The target is a head-tail adaptor protein from Achromobacter, and the binder is a minibinder of 67 residues.

Target sequence: MLAYRLRHRVAIEELSTVRGSDGRVETWQALALDSDTVFDSVPAEVLTGPGREVIASGAPQESGVARVAIRWFPISDERLGRCRIVWNGRAYRIESVETDRTARQEWRFRAVADKGRGV

Starting binder: GYTVEIRPVRLDGERYVRVRVTRRDADGRLRSIPVIIPMAALTPKNWRAILEAAIEAAKRRLRELEQ

The two are predicted to dock like this:
């Protein structure tokens, strides 16, 4: 994993349930593996649309898809797939989780922003 | 002890409440676990109970992470 590529910070959040007096509420909690490994702000590569590559199309691109890479750590791809990624004030639903099982240098995600109606 | 911060946050136009519980560990470092609650899940009847449960869940998580 080349550190100079990790120019952004992301949060990785895991769905969790908080039990209230009249039922359960689903919440998002920062993914944490131990006291030194909490994913509320981790270095990441984030690539959205064609902004960094020269593509002559010129078409406007809404940022709906992000490709995210972070340092590898020992966790199942199933657990990561249940997380979401928060970057630049947006929440991204993870659609795929990949790693090179031989090299184990990085986790790579394809994530899609869920555009909600804000006020 | 624990410090608790509760703030509204907005992600992609949707409103959430962030509950951040912070404590100082034995090494003197501040450790915190944020819990993000959808605002739509909070009602006049349940908001206090849900916030209290979120605070306790974060405290428990911090203890578990330190062994």
């Amino acid at each position: 994993m080349l550190a100079y590529r990790l120019r952004h910070r992301v949060a990785i959040e895991e769905l969790s349930t908080v039990r209230g007096s009249d039922g359960r509420v689903e919440t998002w909690q920062a993914l944490a593996l131990d006291s030194d490994t909490v994913f509320d702000s981790v270095p990441a590569e984030v690539l959205t649309g064609p902004g960094r590559e020269v593509i002559a199309s010129g078409a406007p691109q809404e940022s709906g898809v992000a490709r995210v890479a972070i340092r590898w750590f020992p966790i199942s791809d199933e657990r990561l797939g249940r997380c979401r990624i928060v970057w630049n004030g947006r929440a991204y639903r993870i659609e795929s989780v990949e790693t090179d099982r031989t090299a184990r240098q990085e986790w790579r995600f394809r994530a899609v922003a869920d555009k909600g109606r804000g006020v | 002890g624990y410090t608790v911060e509760i703030r509204p946050v907005r992600l992609d136009g949707e409103r959430y409440v962030r509950v951040r519980v912070t404590r100082r560990d034995a090494d003197g470092r501040l450790r915190s676990i944020p819990v993000i609650i959808p605002m739509a899940a909070l009602t006049p009847k349940n908001w206090r109970a849900i916030l209290e449960a979120a605070i306790e869940a974060a405290k428990r998580r911090l203890r578990e992470l330190e062994q």

Both the complexes and the binding outcomes described here were computed from models of target and binder; none were measured.

### p.Ala54Glu

The first swap replaced a small, nonpolar Ala on the binder's helix with a longer, negatively charged Glu. The starting design had no settled placement on the target, so nothing reliable can be said about what Ala54 touched.

Where p.Ala54Glu is made, this binder's predicted affinity slips, by a plain margin. The variant had no trustworthy placement either, so the contacts leave the loss unexplained. The starting design remained the best so far.

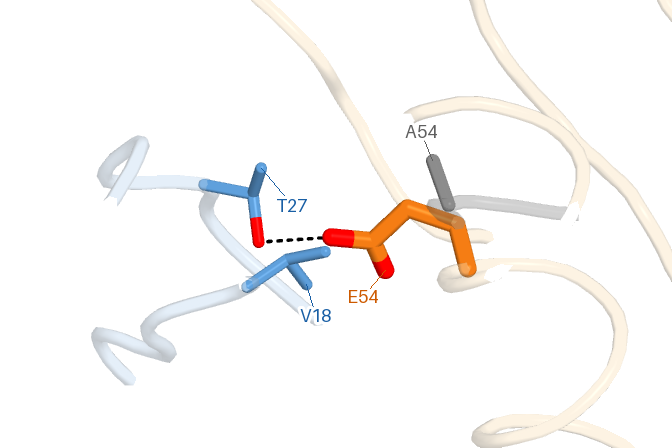
Close-up of p.Ala54Glu, with the old side chain in gray, the new one in orange and the target's Val18 and Thr27 in blue. The close-ups each come from a single predicted structure, whose polar contacts are dashed; the discussion ignores those that don't recur across predictions.

### p.Leu11Ile

Next came a swap in the binder's first strand, Leu to Ile at position 11. With the starting design still unplaced, the contacts of Leu11 were unknown.

Predicted binding affinity following p.Leu11Ile turns out clearly higher. The model now settled on a placement, with Ile11 packed against the target's Val86, Arg90 and Ala91. A nonpolar side chain suits Val86 and Ala91, but Leu is just as nonpolar and much the same size, so the contacts don't show why Ile did better. This variant became the best design so far.

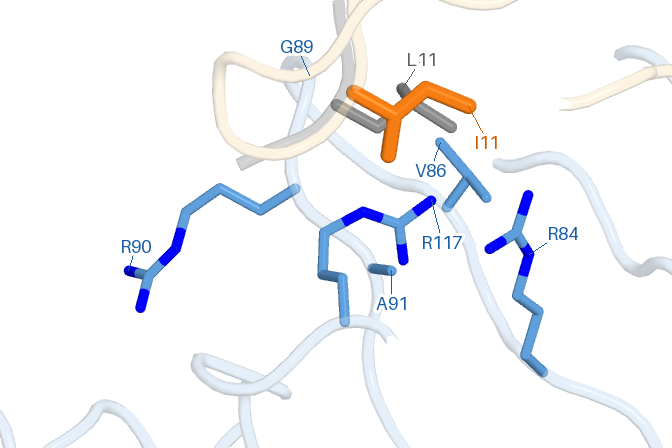
Close-up of p.Leu11Ile beside the target's Val86, Arg90 and Ala91.

### p.Asp12Gln

Asp12 sits in the loop right after that strand. Its backbone hydrogen-bonded with the backbone of the target's Gly89, its side chain hydrogen-bonded to the backbone of Ala91, and it packed against Arg90. The swap to Gln kept a polar side chain but removed the negative charge.

The way I see it, p.Asp12Gln is a loss for predicted binding, and a plain one. The model no longer gave a dependable placement, so no new contacts can be read. One possible reason is that a negative charge suits the neighborhood of the target's positive Arg90. The Ile11 design stayed the best so far.

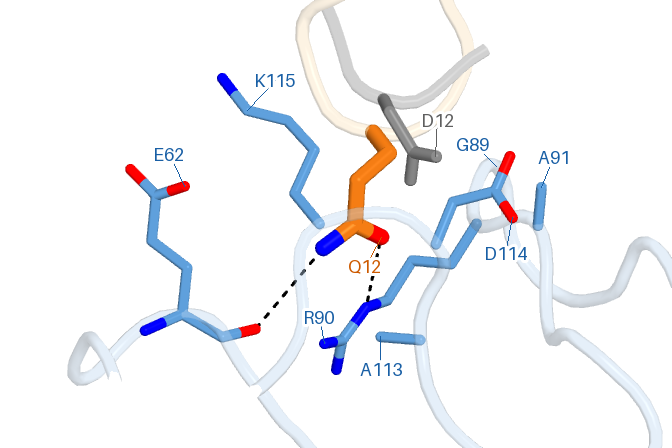
Close-up of p.Asp12Gln beside the target's Gly89, Arg90 and Ala91.

### p.Glu14Tyr

Glu14, in the binder's second strand, made only glancing contact with the target's Arg117. The swap put a large aromatic ring in place of a charged side chain.

Carrying p.Glu14Tyr, the binder is probably no different from the running best, according to the prediction. Tyr14 packed against the target's Val119 instead. Trading a faint charged contact for a nonpolar one seems to have mattered little here. The variant was not carried forward.

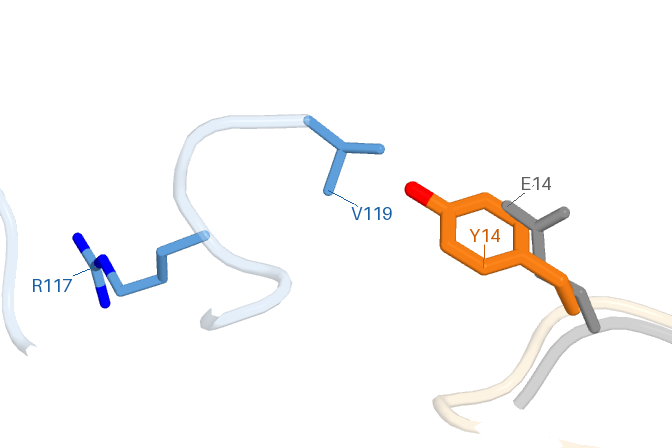
Close-up of p.Glu14Tyr beside the target's Arg117 and Val119.

### p.Pro38Ile

Pro38 closes the binder's fourth strand, where it lightly brushed the target's Val25 and Glu26. The swap to Ile kept the position nonpolar but gave up the rigid Pro ring.

With p.Pro38Ile, target binding was diminished in the prediction, and by a large margin. The variant had no reliable placement. Contacts as slight as those of Pro38 don't account for so big a drop, and the cause stays open. The best design so far kept its Pro.

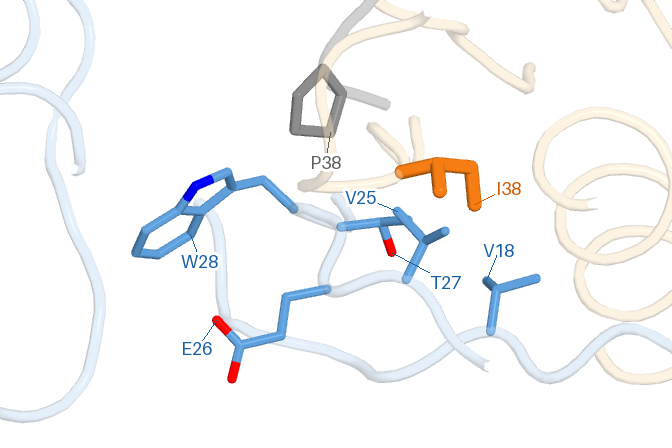
Close-up of p.Pro38Ile, the variant laid onto the earlier design's pose, near the target's Val25 and Glu26.

### p.Lys45Glu

Lys45 lies in the loop leading into the helix, and it grazed the target's Asp22. The swap to Glu reversed its charge.

After p.Lys45Glu, the binder is predicted to show parity in affinity with the running best. Glu45 held no lasting contact with the target. Two negative charges would not be expected to attract, but the original touch was so faint that there was probably little to lose. The best design so far did not change.

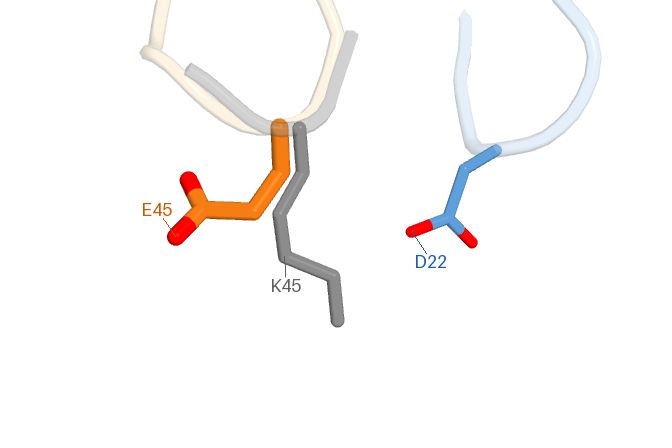
Close-up of p.Lys45Glu beside the target's Asp22.

### p.Arg29Gly

Arg29, in the binder's third strand, formed a salt bridge with the target's Asp36. The swap to Gly removed the whole side chain.

Where p.Arg29Gly is made, this binder's affinity is predicted to slip a long way. No firm placement came out of the model. Gly has no charge to offer Asp36, which may be part of the reason. The best design so far kept Arg29.

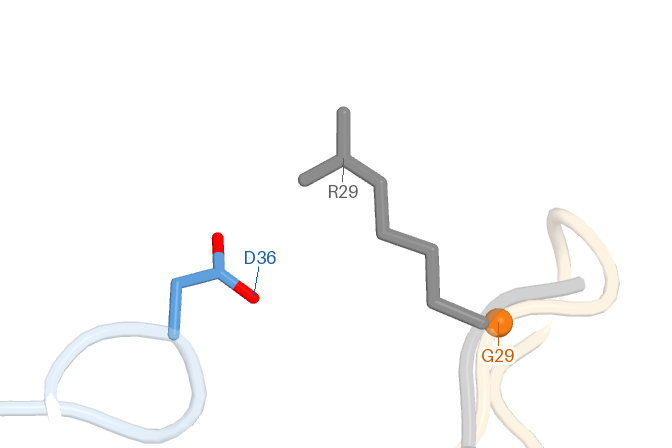
Close-up of p.Arg29Gly beside the target's Asp36.

### p.Ala53Val

Ala53 is on the binder's helix, where it just met the target's Val18 and Arg19. The swap to Val added bulk without adding charge or polarity.

Computed binding affinity following p.Ala53Val turns out far lower. The variant's placement could not be trusted, so there are no new contacts to compare. Since size is the main thing that changed, the larger side chain may not have fitted. The best design so far stood.

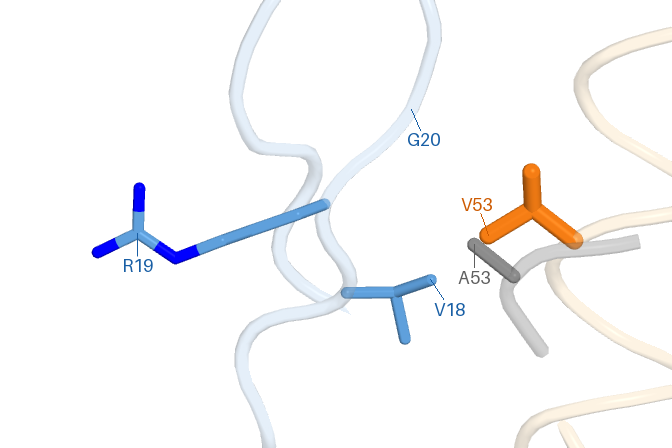
Close-up of p.Ala53Val beside the target's Val18, Arg19 and Gly20.

### p.Arg31Lys

Arg31, in the third strand, did several jobs at once: a salt bridge with the target's Asp36, a side-chain hydrogen bond to the backbone of Ser35, and packing against Ser35. The swap to Lys kept the positive charge on a different side chain.

The way I see it, p.Arg31Lys is a gain for binding, in prediction, and a plain one. Lys31 kept the salt bridge and the packing but not the hydrogen bond, and the binder's Arg29 also let go of Asp36. The listed contacts shrank while the prediction improved, so they don't explain the gain. With Lys31 added, this became the best design so far.

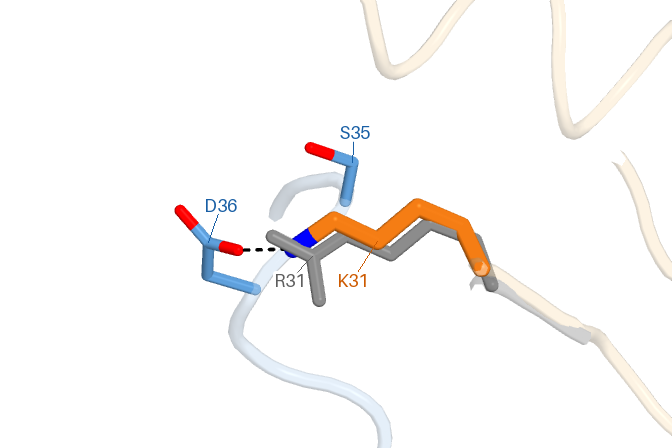
Close-up of p.Arg31Lys beside the target's Ser35 and Asp36.

### p.Leu65Ile

Leu65, near the end of the helix, packed against the target's Ala32, Asp34 and Ser35. The swap to Ile kept size and polarity nearly constant and changed the shape.

Carrying p.Leu65Ile, the binder is probably a much weaker one than the running best, by the model's estimate. Ile65 still met Asp34 and Ser35 but not Ala32. Elsewhere, the binder's Asp12 packed against Ala91 and Lys115, and Lys31 gained a side-chain hydrogen bond to the backbone of Ser35. Nothing in these contacts explains so large a loss. The best design so far kept Leu65.

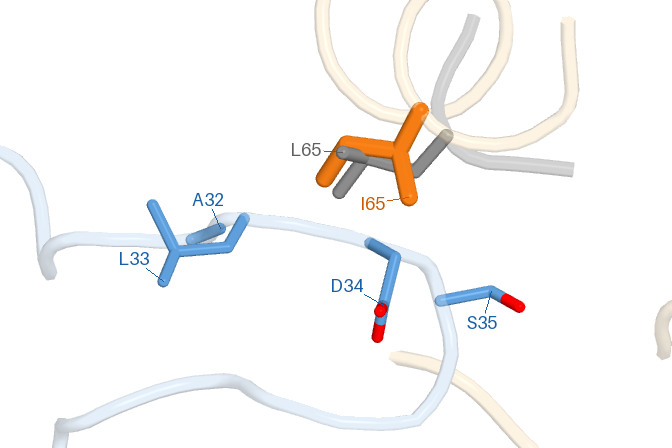
Close-up of p.Leu65Ile beside the target's Ala32, Asp34 and Ser35.

### p.Asp12Arg

Position 12 came up again, with Asp12 still hydrogen-bonded to the target's Gly89 and Ala91 and packed against Arg90. This swap turned the negative charge into a positive one.

With p.Asp12Arg, target binding was predicted to be greatly diminished. The model found no believable placement. Arg12 would bring a positive charge toward the target's own Arg90, and like charges repel, which is a likely contributor. Asp12 stayed in the best design so far.

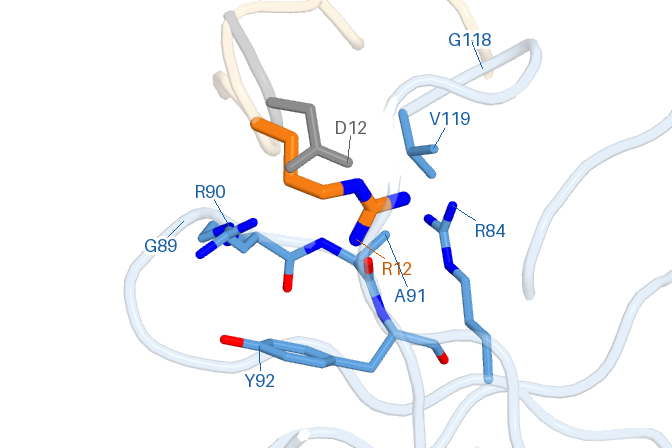
Close-up of p.Asp12Arg, the variant laid onto the earlier design's pose, near the target's Gly89, Arg90 and Ala91.

### p.Asp12Pro

The same Asp12, with the same contacts, was then exchanged for Pro, which is nonpolar and uncharged.

After p.Asp12Pro, the binder is expected to show a large loss in affinity relative to the running best. Again the placement was unreliable. Pro's side chain can neither hydrogen-bond to Ala91 nor carry a negative charge toward Arg90, which may explain some of the drop. The best design so far was unchanged.

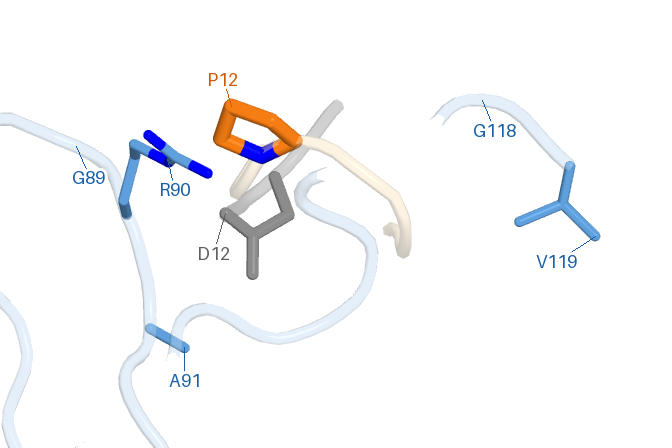
Close-up of p.Asp12Pro beside the target's Gly89, Arg90 and Ala91.

### p.Leu65Glu

Back at position 65, Leu packed against the target's Ala32, Asp34 and Ser35. This swap put a negative charge there.

Where p.Leu65Glu is made, this binder's affinity slips severely in the prediction. No clear placement emerged. A charged side chain gives up Leu's nonpolar character, and its negative charge would be unwelcome near the target's Asp34. Leu65 remained in the best design so far.

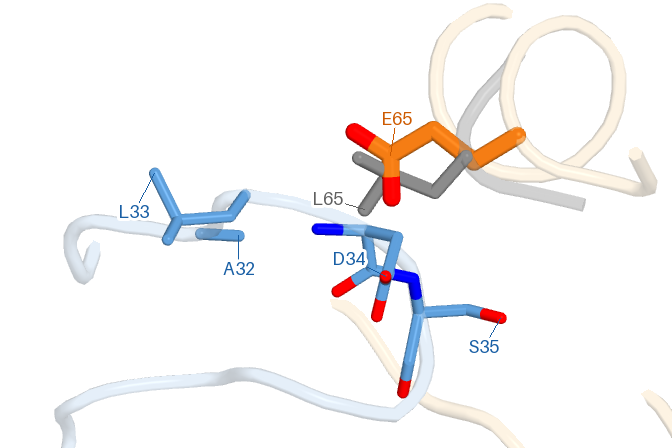
Close-up of p.Leu65Glu beside the target's Ala32, Asp34 and Ser35.

### p.Ala54Leu

The helix position from the first variant returned, now with a known contact: Ala54 packed against the target's Val18. The swap to Leu made it larger but kept it nonpolar.

Modelled binding affinity following p.Ala54Leu turns out plainly lower. Leu54 packed against Thr27 rather than Val18. Around it, the binder's Ile37 gained Val25 and Glu66 gained Ser35, while Ile33 lost Gln29 and Ile50 lost Val25. The bulkier side chain may have disturbed its surroundings. The best design so far kept Ala54.

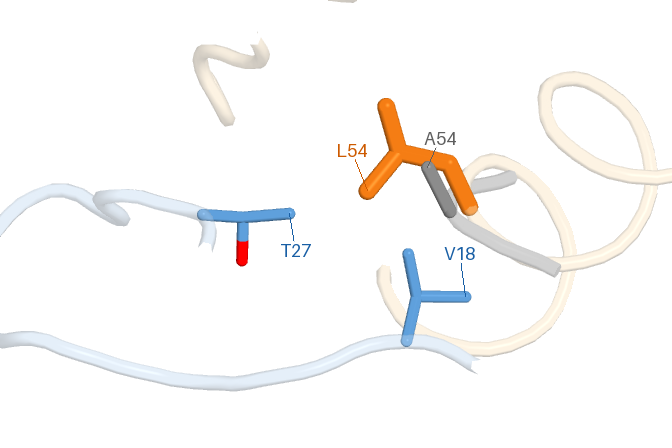
Close-up of p.Ala54Leu beside the target's Val18 and Thr27.

### p.Ala49Ser

Ala49, near the start of the helix, only skimmed the target's Gly20 and Ser21. The swap to Ser added a small polar group.

The way I see it, p.Ala49Ser is a gain for predicted binding, again a plain one. The side chain of Ser49 hydrogen-bonded to the backbone of the target's Asp22, and the binder's Asn46 now packed against Asp22 too. Ala's side chain cannot form such a bond, so this is a reasonable source of the improvement. The variant became the best design so far.

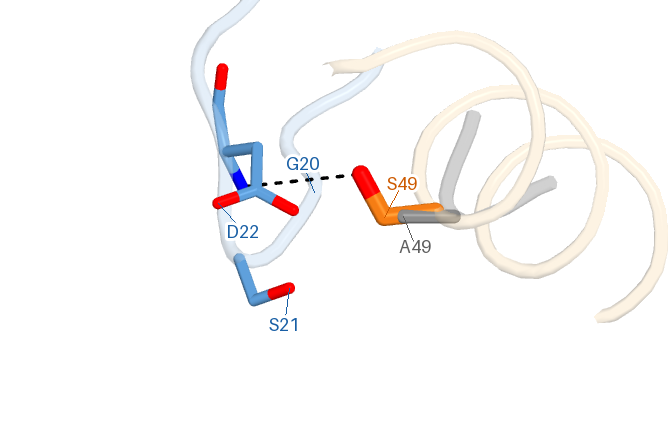
Close-up of p.Ala49Ser beside the target's Gly20, Ser21 and Asp22.

### p.Ile36Lys

Ile36, in the fourth strand, packed against the target's Trp28, and its backbone hydrogen-bonded with the backbone of Trp28. The swap replaced a nonpolar side chain with a long, positively charged one.

Carrying p.Ile36Lys, the binder is probably stronger than the running best, by a plain predicted margin. Lys36 kept the backbone hydrogen bond and added a salt bridge to the target's Glu13, while the binder's Tyr16 gained a hydrogen bond to Arg84. The attraction between opposite charges at Lys36 and Glu13 likely helped. This variant was carried forward.

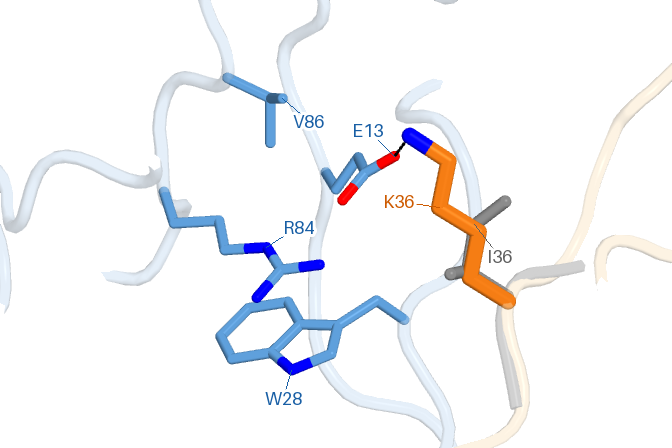
Close-up of p.Ile36Lys beside the target's Glu13, Trp28 and Arg84.

### The final design

That last variant is the best overall. It carries p.Leu11Ile, p.Arg31Lys, p.Ala49Ser and p.Ile36Lys, and is predicted to bind far better than the starting design.

Final binder: GYTVEIRPVRIDGERYVRVRVTRRDADGRLKSIPVKIPMAALTPKNWRSILEAAIEAAKRRLRELEQ

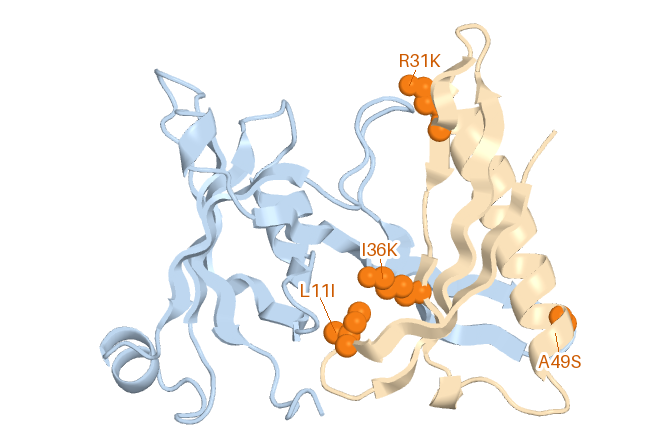
The whole final complex, with the target in pale blue, the binder in pale orange and the side chains that differ from the start as orange spheres.

### What this target wants from a binder

The predictions favor a negative Asp at position 12, beside the target's Gly89, Arg90 and Ala91: neutral Gln, positive Arg and Pro all did worse. Next to it, Ile was preferred to Leu at position 11.

Positive charge suits two places. Lys36 faces Glu13, and Lys31 faces Asp36, where Lys was favored over Arg for reasons the contacts don't reveal. Arg29 is less certain: Gly there was costly, yet the design improved with Lys31 even as Arg29 lost its own salt bridge.

On the helix, the predictions favor small side chains at 53 and 54, since Val at the first and both Glu and Leu at the second lowered predicted binding. Ser at 49 is worth having for its hydrogen bond to Asp22. Position 65 calls for Leu itself, as neither Ile nor Glu would do, and Pro38 is best left alone, though its role is unclear. Positions 14 and 45 touched the target only faintly and tolerated the one change tried at each.

What to avoid, then, is extra bulk at 53 and 54, negative charge near Asp34, and any loss of the negative charge at 12.